# A minibinder for a Nocardioides STAS domain-containing protein

Our target is a STAS domain-containing protein from Nocardioides.

Target sequence: MQERPFTSTLDSGVLTVSGSIDEYAVMTLRNQIAAHSADYTGRVVIELSDVDYLPSVAIGVLAKAMSQARRAGGSVELVARRDTLAQRMLTVVALPYRESPDDEEPDPSGAPGAVA

Starting binder: GFLEKVKKKLEKTLEILKNIKDKEKAIYRIDRIVIKVQTDLFKKGDPKFKPIENAGGAFVALYARFEQGEDVTVKQLIKKIKRAIKATEKVMAN

Backbone model:
């Protein structure tokens, strides 16, 4: 059985993550969150619905990123659709997430590189 | 079967925790085992396994804090993994 490689794509402030988040990918994910959130001063939404593997180290990285963004004035938010591996894992570890990419329309004119 | 394999993996985790001499090496071994358990439980999707998934999830939550350097002890981790083993045995006994 083949594991899908870790991939990520940024579109309109949403970082969509797919495949397996293993030990190699955790560092890449951390760096991408920092980059796409303008070093935690901006807003980024992390879409985890297509993840095949979510280890505890990745859960820790996500939790820290959310905390770092709060301190720096930005926001890191997690999305995991119902009945996905990510949704179940985030639920059982009590890490906040939304089941929809966006229940409220954020202002898309808030440029991704803008610093508050 | 399936639950026997789950129980064996959780017992392996407990064994590693009880004999931990190198925290860094133990961290990688344990993470792979317990995440495989959670993934396999998800793939089965059987509501009867919910208590196992929840108990395993509680261990994973604590383990993530341990990995981040928080003040979590090996004794606390052992307590959580023992609860997951007990939950598995209870489901097996029906």
């Amino acid at each position: 059985m083949q594991e899908r490689p870790f991939t990520s794509t940024l579109d309109s402030g949403v970082l969509t993550v797919s495949g397996s988040i293993d030990e190699y990918a955790v560092m890449t994910l951390r760096n991408q969150i920092a980059a796409h959130s303008a070093d935690y001063t901006g807003r980024v939404v992390i879409e985890l619905s297509d993840v095949d593997y979510l280890p505890s180290v990745a859960i820790g990285v996500l939790a820290k990123a959310m905390s770092q963004a709060r301190r720096a004035g930005g926001s890191v938010e997690l999305v995991a659709r119902r009945d996905t591996l990510a949704q179940r894992m985030l639920t059982v570890v009590a890490l906040p997430y939304r089941e929809s990419p966006d229940d409220e329309e954020p202002d898309p004119s808030g440029a991704p590189g803008a610093v508050a | 079967g399936f639950l026997e394999k789950v129980k064996k993996k959780l017992e392996k985790t407990l064994e590693i925790l009880k004999n931990i001499k190198d925290k860094e090496k133990a961290i990688y071994r344990i993470d792979r085992i317990v995440i495989k358990v959670q993934t396999d439980l998800f793939k089965k999707g059987d509501p009867k396994f919910k208590p196992i998934e929840n108990a395993g999830g509680a261990f994973v939550a604590l383990y993530a804090r341990f990995e981040q350097g928080e003040d979590v002890t090996v004794k606390q981790l052992i307590k959580k993994i023992k609860r997951a083993i007990k939950a598995t045995e209870k489901v097996m006994a029906n």

Every structure and outcome here is a computational prediction about the binding interface, not a measurement.

## Helix 3 and the far end of helix 2

We begin with G57->M, in the binder's helix 3, where glycine just grazes target V92 and V93. The modelled interaction gets much weaker. No reliable binding arrangement emerges, so we can only suspect that this spot accommodates a side chain poorly.

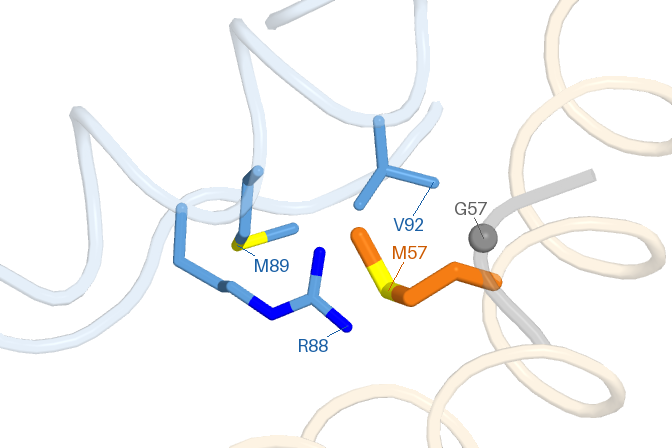
G57->M, with the old residue in gray, the new side chain in orange and target R88, M89 and V92 in blue. The close-ups each come from a single predicted structure, whose polar contacts are dashed; some don't hold up in repeat predictions, and the text doesn't count them.

On the same helix, Y63->E replaces a tyrosine that brushes target S56. This is computed to be highly unfavorable, and the binder cannot be placed with confidence. Perhaps a charge is costly here, even where direct contact is slight.

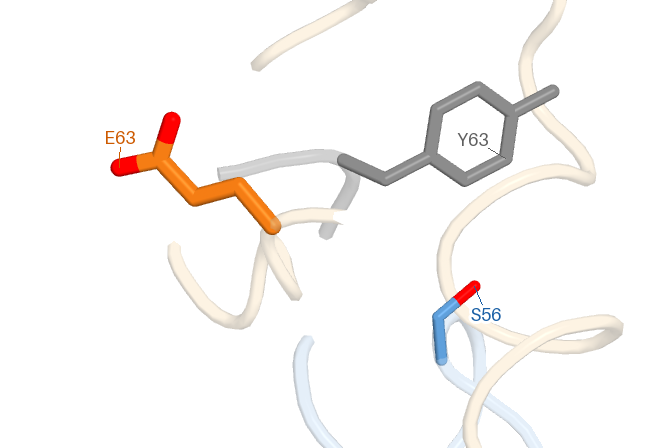
Y63->E, laid onto the earlier design's pose, beside target S56.

Over on helix 2, F42->Y adds a hydroxyl to a ring resting against target D83, T84, L85 and R88. The modelled interaction holds about steady. Tyrosine hydrogen-bonds to the D83 backbone and keeps the other packing, but that bond may only repay the cost of taking the hydroxyl out of water. The starting design remains our incumbent, the best so far.

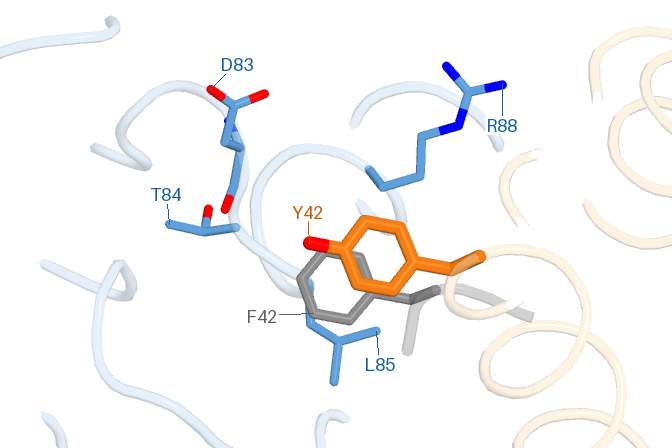
F42->Y with target D83, T84, L85 and R88.

Now G57->W returns us to the glycine near target V92 and V93. The modelled interaction gets weaker. Tryptophan lies against target L85, R88, M89 and V92, and nearby binder residues gain packing. However, binder Q38 leaves target M89, and binder E53 loses its salt bridge to target R88. The ring seems to displace more useful contacts than it supplies. Since methionine fares worse, size alone is no explanation.

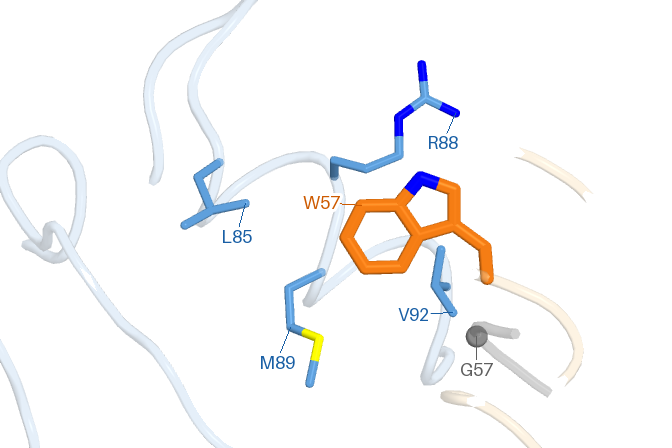
G57->W with target L85, R88, M89 and V92.

## Helix 2 against target Y53, P55 and E23

I35->V trims a carbon from an isoleucine sitting on target Y53 and P55. The substitution is computed to be favorable, giving us a new incumbent. Valine keeps both contacts, while its neighbors adjust. Binder D31 gains a hydrogen bond to the target's V57 backbone, binder T39 meets target L85, and the binder's F42 backbone bonds to target R88. F42 leaves target D83 and T84, and binder E53 loses its salt bridge. The benefit may come from how the whole helix settles.

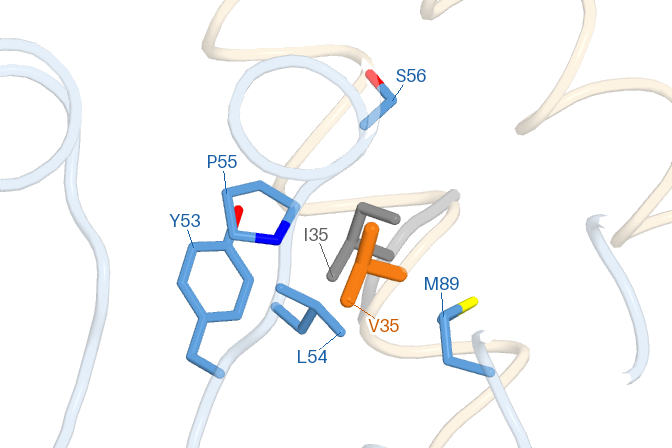
I35->V with target Y53, L54, P55, S56 and M89.

Next, Y28->Q puts a flexible amide in place of a helix 2 ring lying against target E23. Here the modelled interaction becomes far weaker. Glutamine hardly reaches E23, the binder shifts, and its D31 loses the bond to the target's V57 backbone. The tyrosine probably helps position this end of the helix.

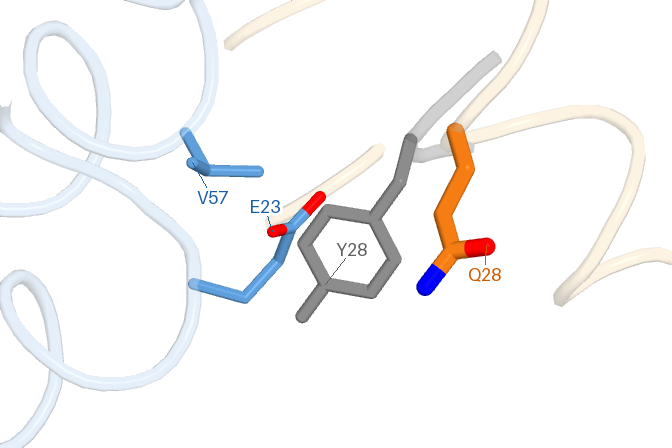
Y28->Q with target E23 and V57.

## Around target R88, M89 and V92

E53->K reverses a charge on helix 3, where the incumbent's glutamate only skims target V92. The change is computed to be strongly unfavorable. Lysine skims V92 too, so the contacts don't explain it. Repulsion from the target's nearby R88 is one possibility.

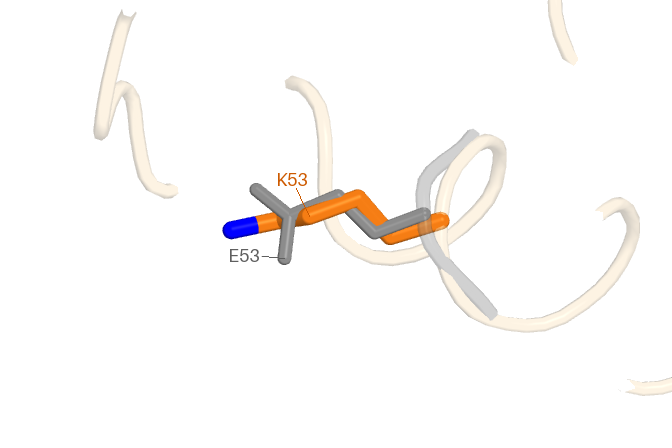
E53->K, with no target residue close enough to be drawn.

What about Q38->K, at the helix 2 glutamine that leans on target M89? The modelled interaction weakens sharply, leaving no dependable placement for the binder. A plausible reason is that a neutral amide tolerates this greasy neighbor better than a positive charge does.

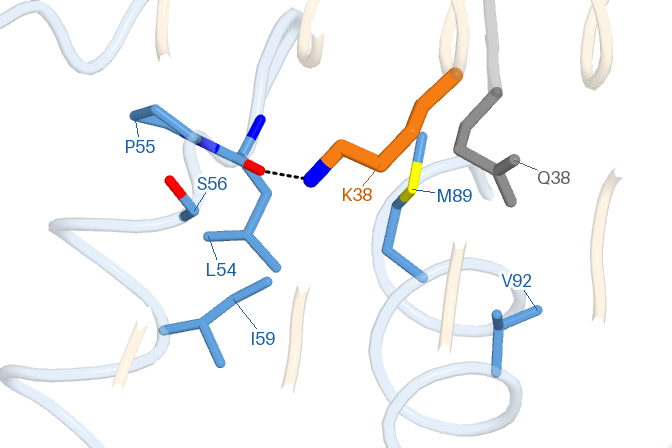
Q38->K with target residues including P55, I59, M89 and V92.

F42->A removes a ring that now contacts target R88, M89 and V92, from a residue whose backbone also bonds to R88. We get a weaker modelled interaction. Alanine retains only the packing against R88. Since tyrosine was tolerated earlier, this position appears to need a broad side chain to cover the patch.

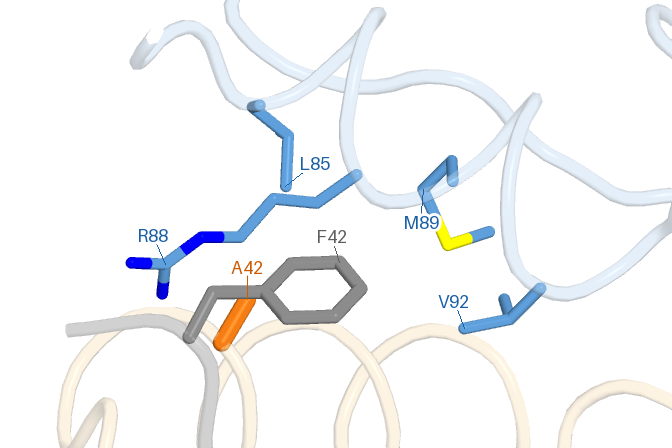
F42->A with target L85, R88, M89 and V92.

## Around target E23, S56 and V57

Y28->F takes just the hydroxyl off the tyrosine beside target E23. That is computed to be unfavorable. The ring still meets E23, but farther along, binder F42 slides from target M89 and V92 toward D83 and T84, losing its backbone bond to R88. Binder E53 regains its salt bridge. Taken with the glutamine trial, this suggests that both ring and hydroxyl help seat helix 2.

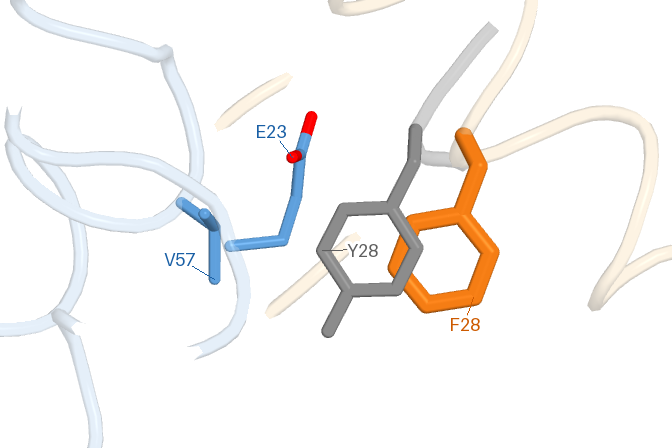
Y28->F with target E23 and V57.

On helix 3, E67->S shortens a glutamate that touches target S56 and V57, hydrogen-bonding to S56 and to the V57 backbone. The modelled interaction gets stronger, and we carry serine forward. It keeps only the packing with V57, but binder Q68 takes over the backbone bond. Binder V35 also reaches target L54, and target R88 trades its bond with binder F42 for the salt bridge with binder E53. A small neutral residue may spare the cost of partly burying a charge.

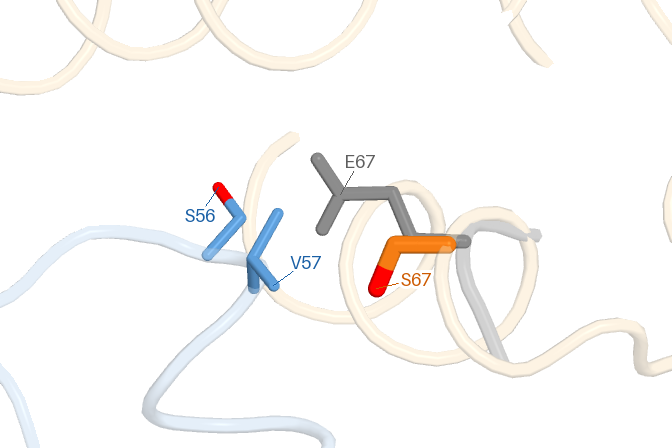
E67->S with target S56 and V57.

One turn away, Y63->L exchanges a tyrosine, by now resting on target S56, for a branched aliphatic side chain. Leucine is computed to be favorable and joins the incumbent. It also rests on S56, while the binder loses contacts from V35 to target L54 and from F42 to target L85. These changes don't explain the gain, though with glutamate's result in mind, a compact nonpolar residue may suit the site.

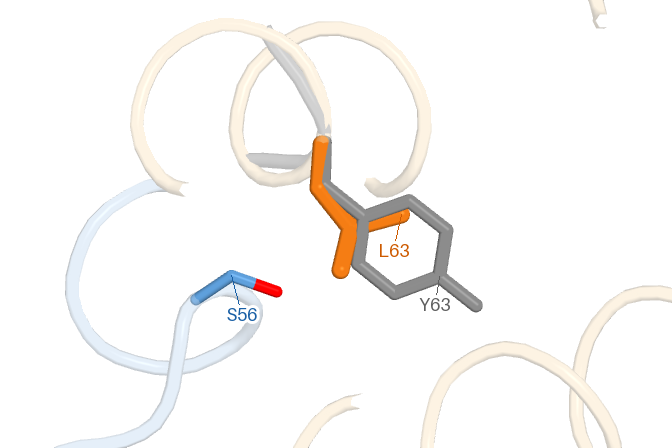
Y63->L beside target S56.

## Along helix 2

T39->F places an aromatic ring where threonine touches target L85. The modelled interaction is essentially unchanged, so threonine stays. Phenylalanine finds the same partner, and its extra surface apparently goes unused.

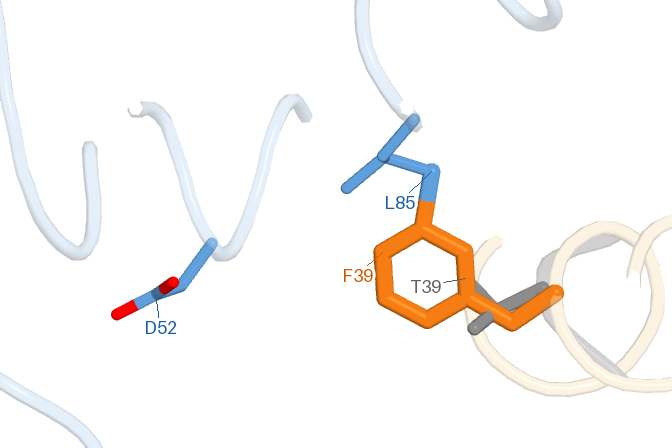
T39->F with target D52 and L85.

Consider R32->N. The arginine forms a salt bridge with target E3, lies against target Y53 and hydrogen-bonds to that tyrosine through its own backbone. The substitution is computed to be roughly neutral, and the incumbent stands. Asparagine keeps only the backbone bond, while binder F42 regains target L85. The salt bridge may contribute little, as is common when water competes for the charges.

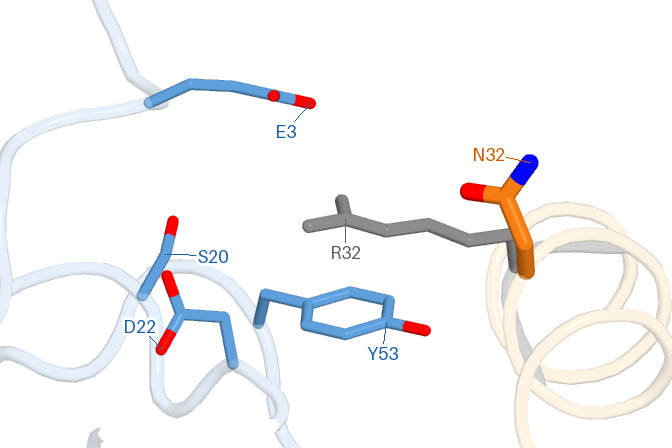
R32->N with target E3, S20, D22 and Y53.

With V35->H we revisit the valine on target Y53 and P55. There is little change in the modelled interaction, and we keep valine. Histidine contacts target Y53, L54 and L85 and bonds to the L54 backbone, but gives up P55. Those gains may just offset the lost packing and the burial of a polar ring, so small size isn't the only solution here.

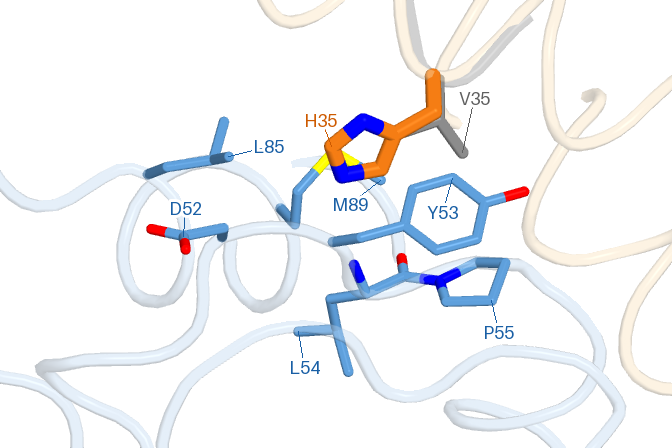
V35->H with target residues including Y53, L54, P55 and L85.

D31->T alters an aspartate that nestles against target P55 and S56, hydrogen-bonding to the S56 side chain and the backbones of S56 and V57. The modelled interaction is far weaker, with no trustworthy bound arrangement. Aspartate likely caps the start of that target helix, where exposed backbone NH groups welcome a negative charge that threonine cannot offer.

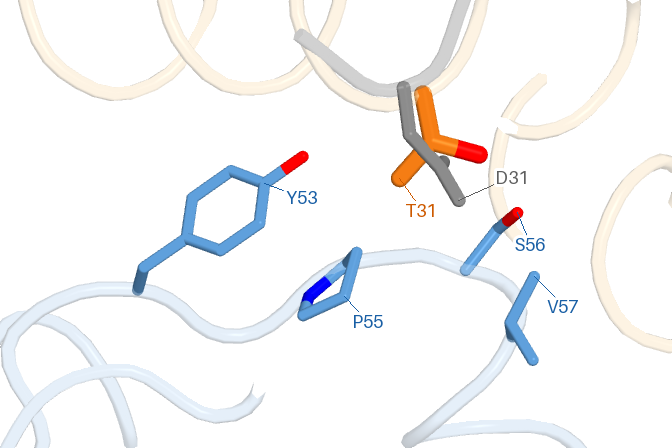
D31->T, laid onto the earlier design's pose, with target Y53, P55, S56 and V57.

K43->A cuts back a lysine with no consistent target partner. Its computed effect is about neutral, and lysine remains. Alanine has no lasting contact either, although binder F42 recovers its backbone bond to target R88. This side chain probably lies outside the working interface.

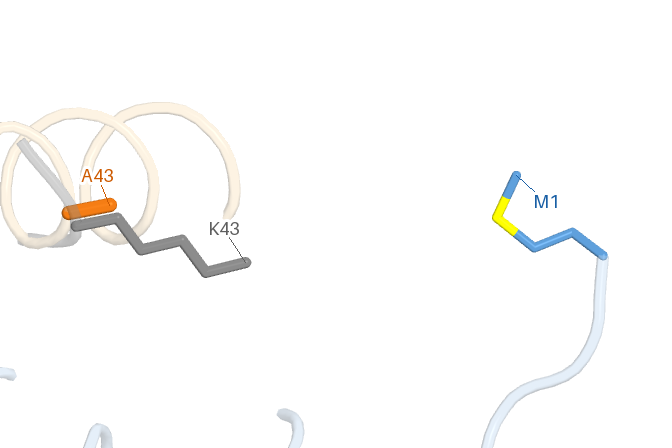
K43->A with target M1.

## What this target wants

The best design in the series carries I35->V + Y63->L + E67->S. Its modelled interaction is much stronger than the starting design's, and its interface is predicted with confidence.

Final binder: GFLEKVKKKLEKTLEILKNIKDKEKAIYRIDRIVVKVQTDLFKKGDPKFKPIENAGGAFVALLARFSQGEDVTVKQLIKKIKRAIKATEKVMAN

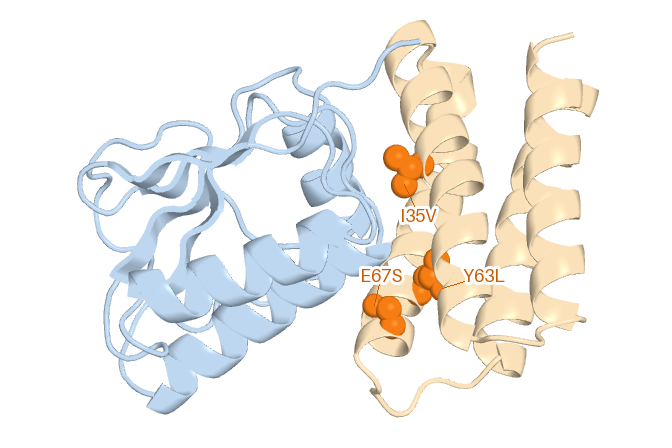
The final complex, with the target pale blue, the binder pale orange and the side chains that differ from the start as orange spheres.

So what do the predictions favor? On the binder's helix 2, they favor aspartate at 31 to meet target S56 and V57, tyrosine at 28 against target E23, neutral glutamine at 38 on target M89, and an aromatic ring at 42 beside target R88. At binder position 35, valine outdoes isoleucine, and histidine does about as well as valine. Binder positions 32, 39 and 43 tolerate the substitutions tried.

On helix 3, they favor glycine at 57, glutamate over lysine at 53, leucine at 63 beside target S56, and a small neutral serine at 67 against target V57. Binder V60, A61, A64 and Q68 complete that face, though no trial tests them.

They disfavor lysine at binder positions 38 and 53, glutamate at 63, bulk at 57, and the loss of the aspartate at 31 or the rings at 28 and 42. Extra contacts alone do not ensure a stronger predicted interaction, so judge each substitution by what happens to its neighbors as well.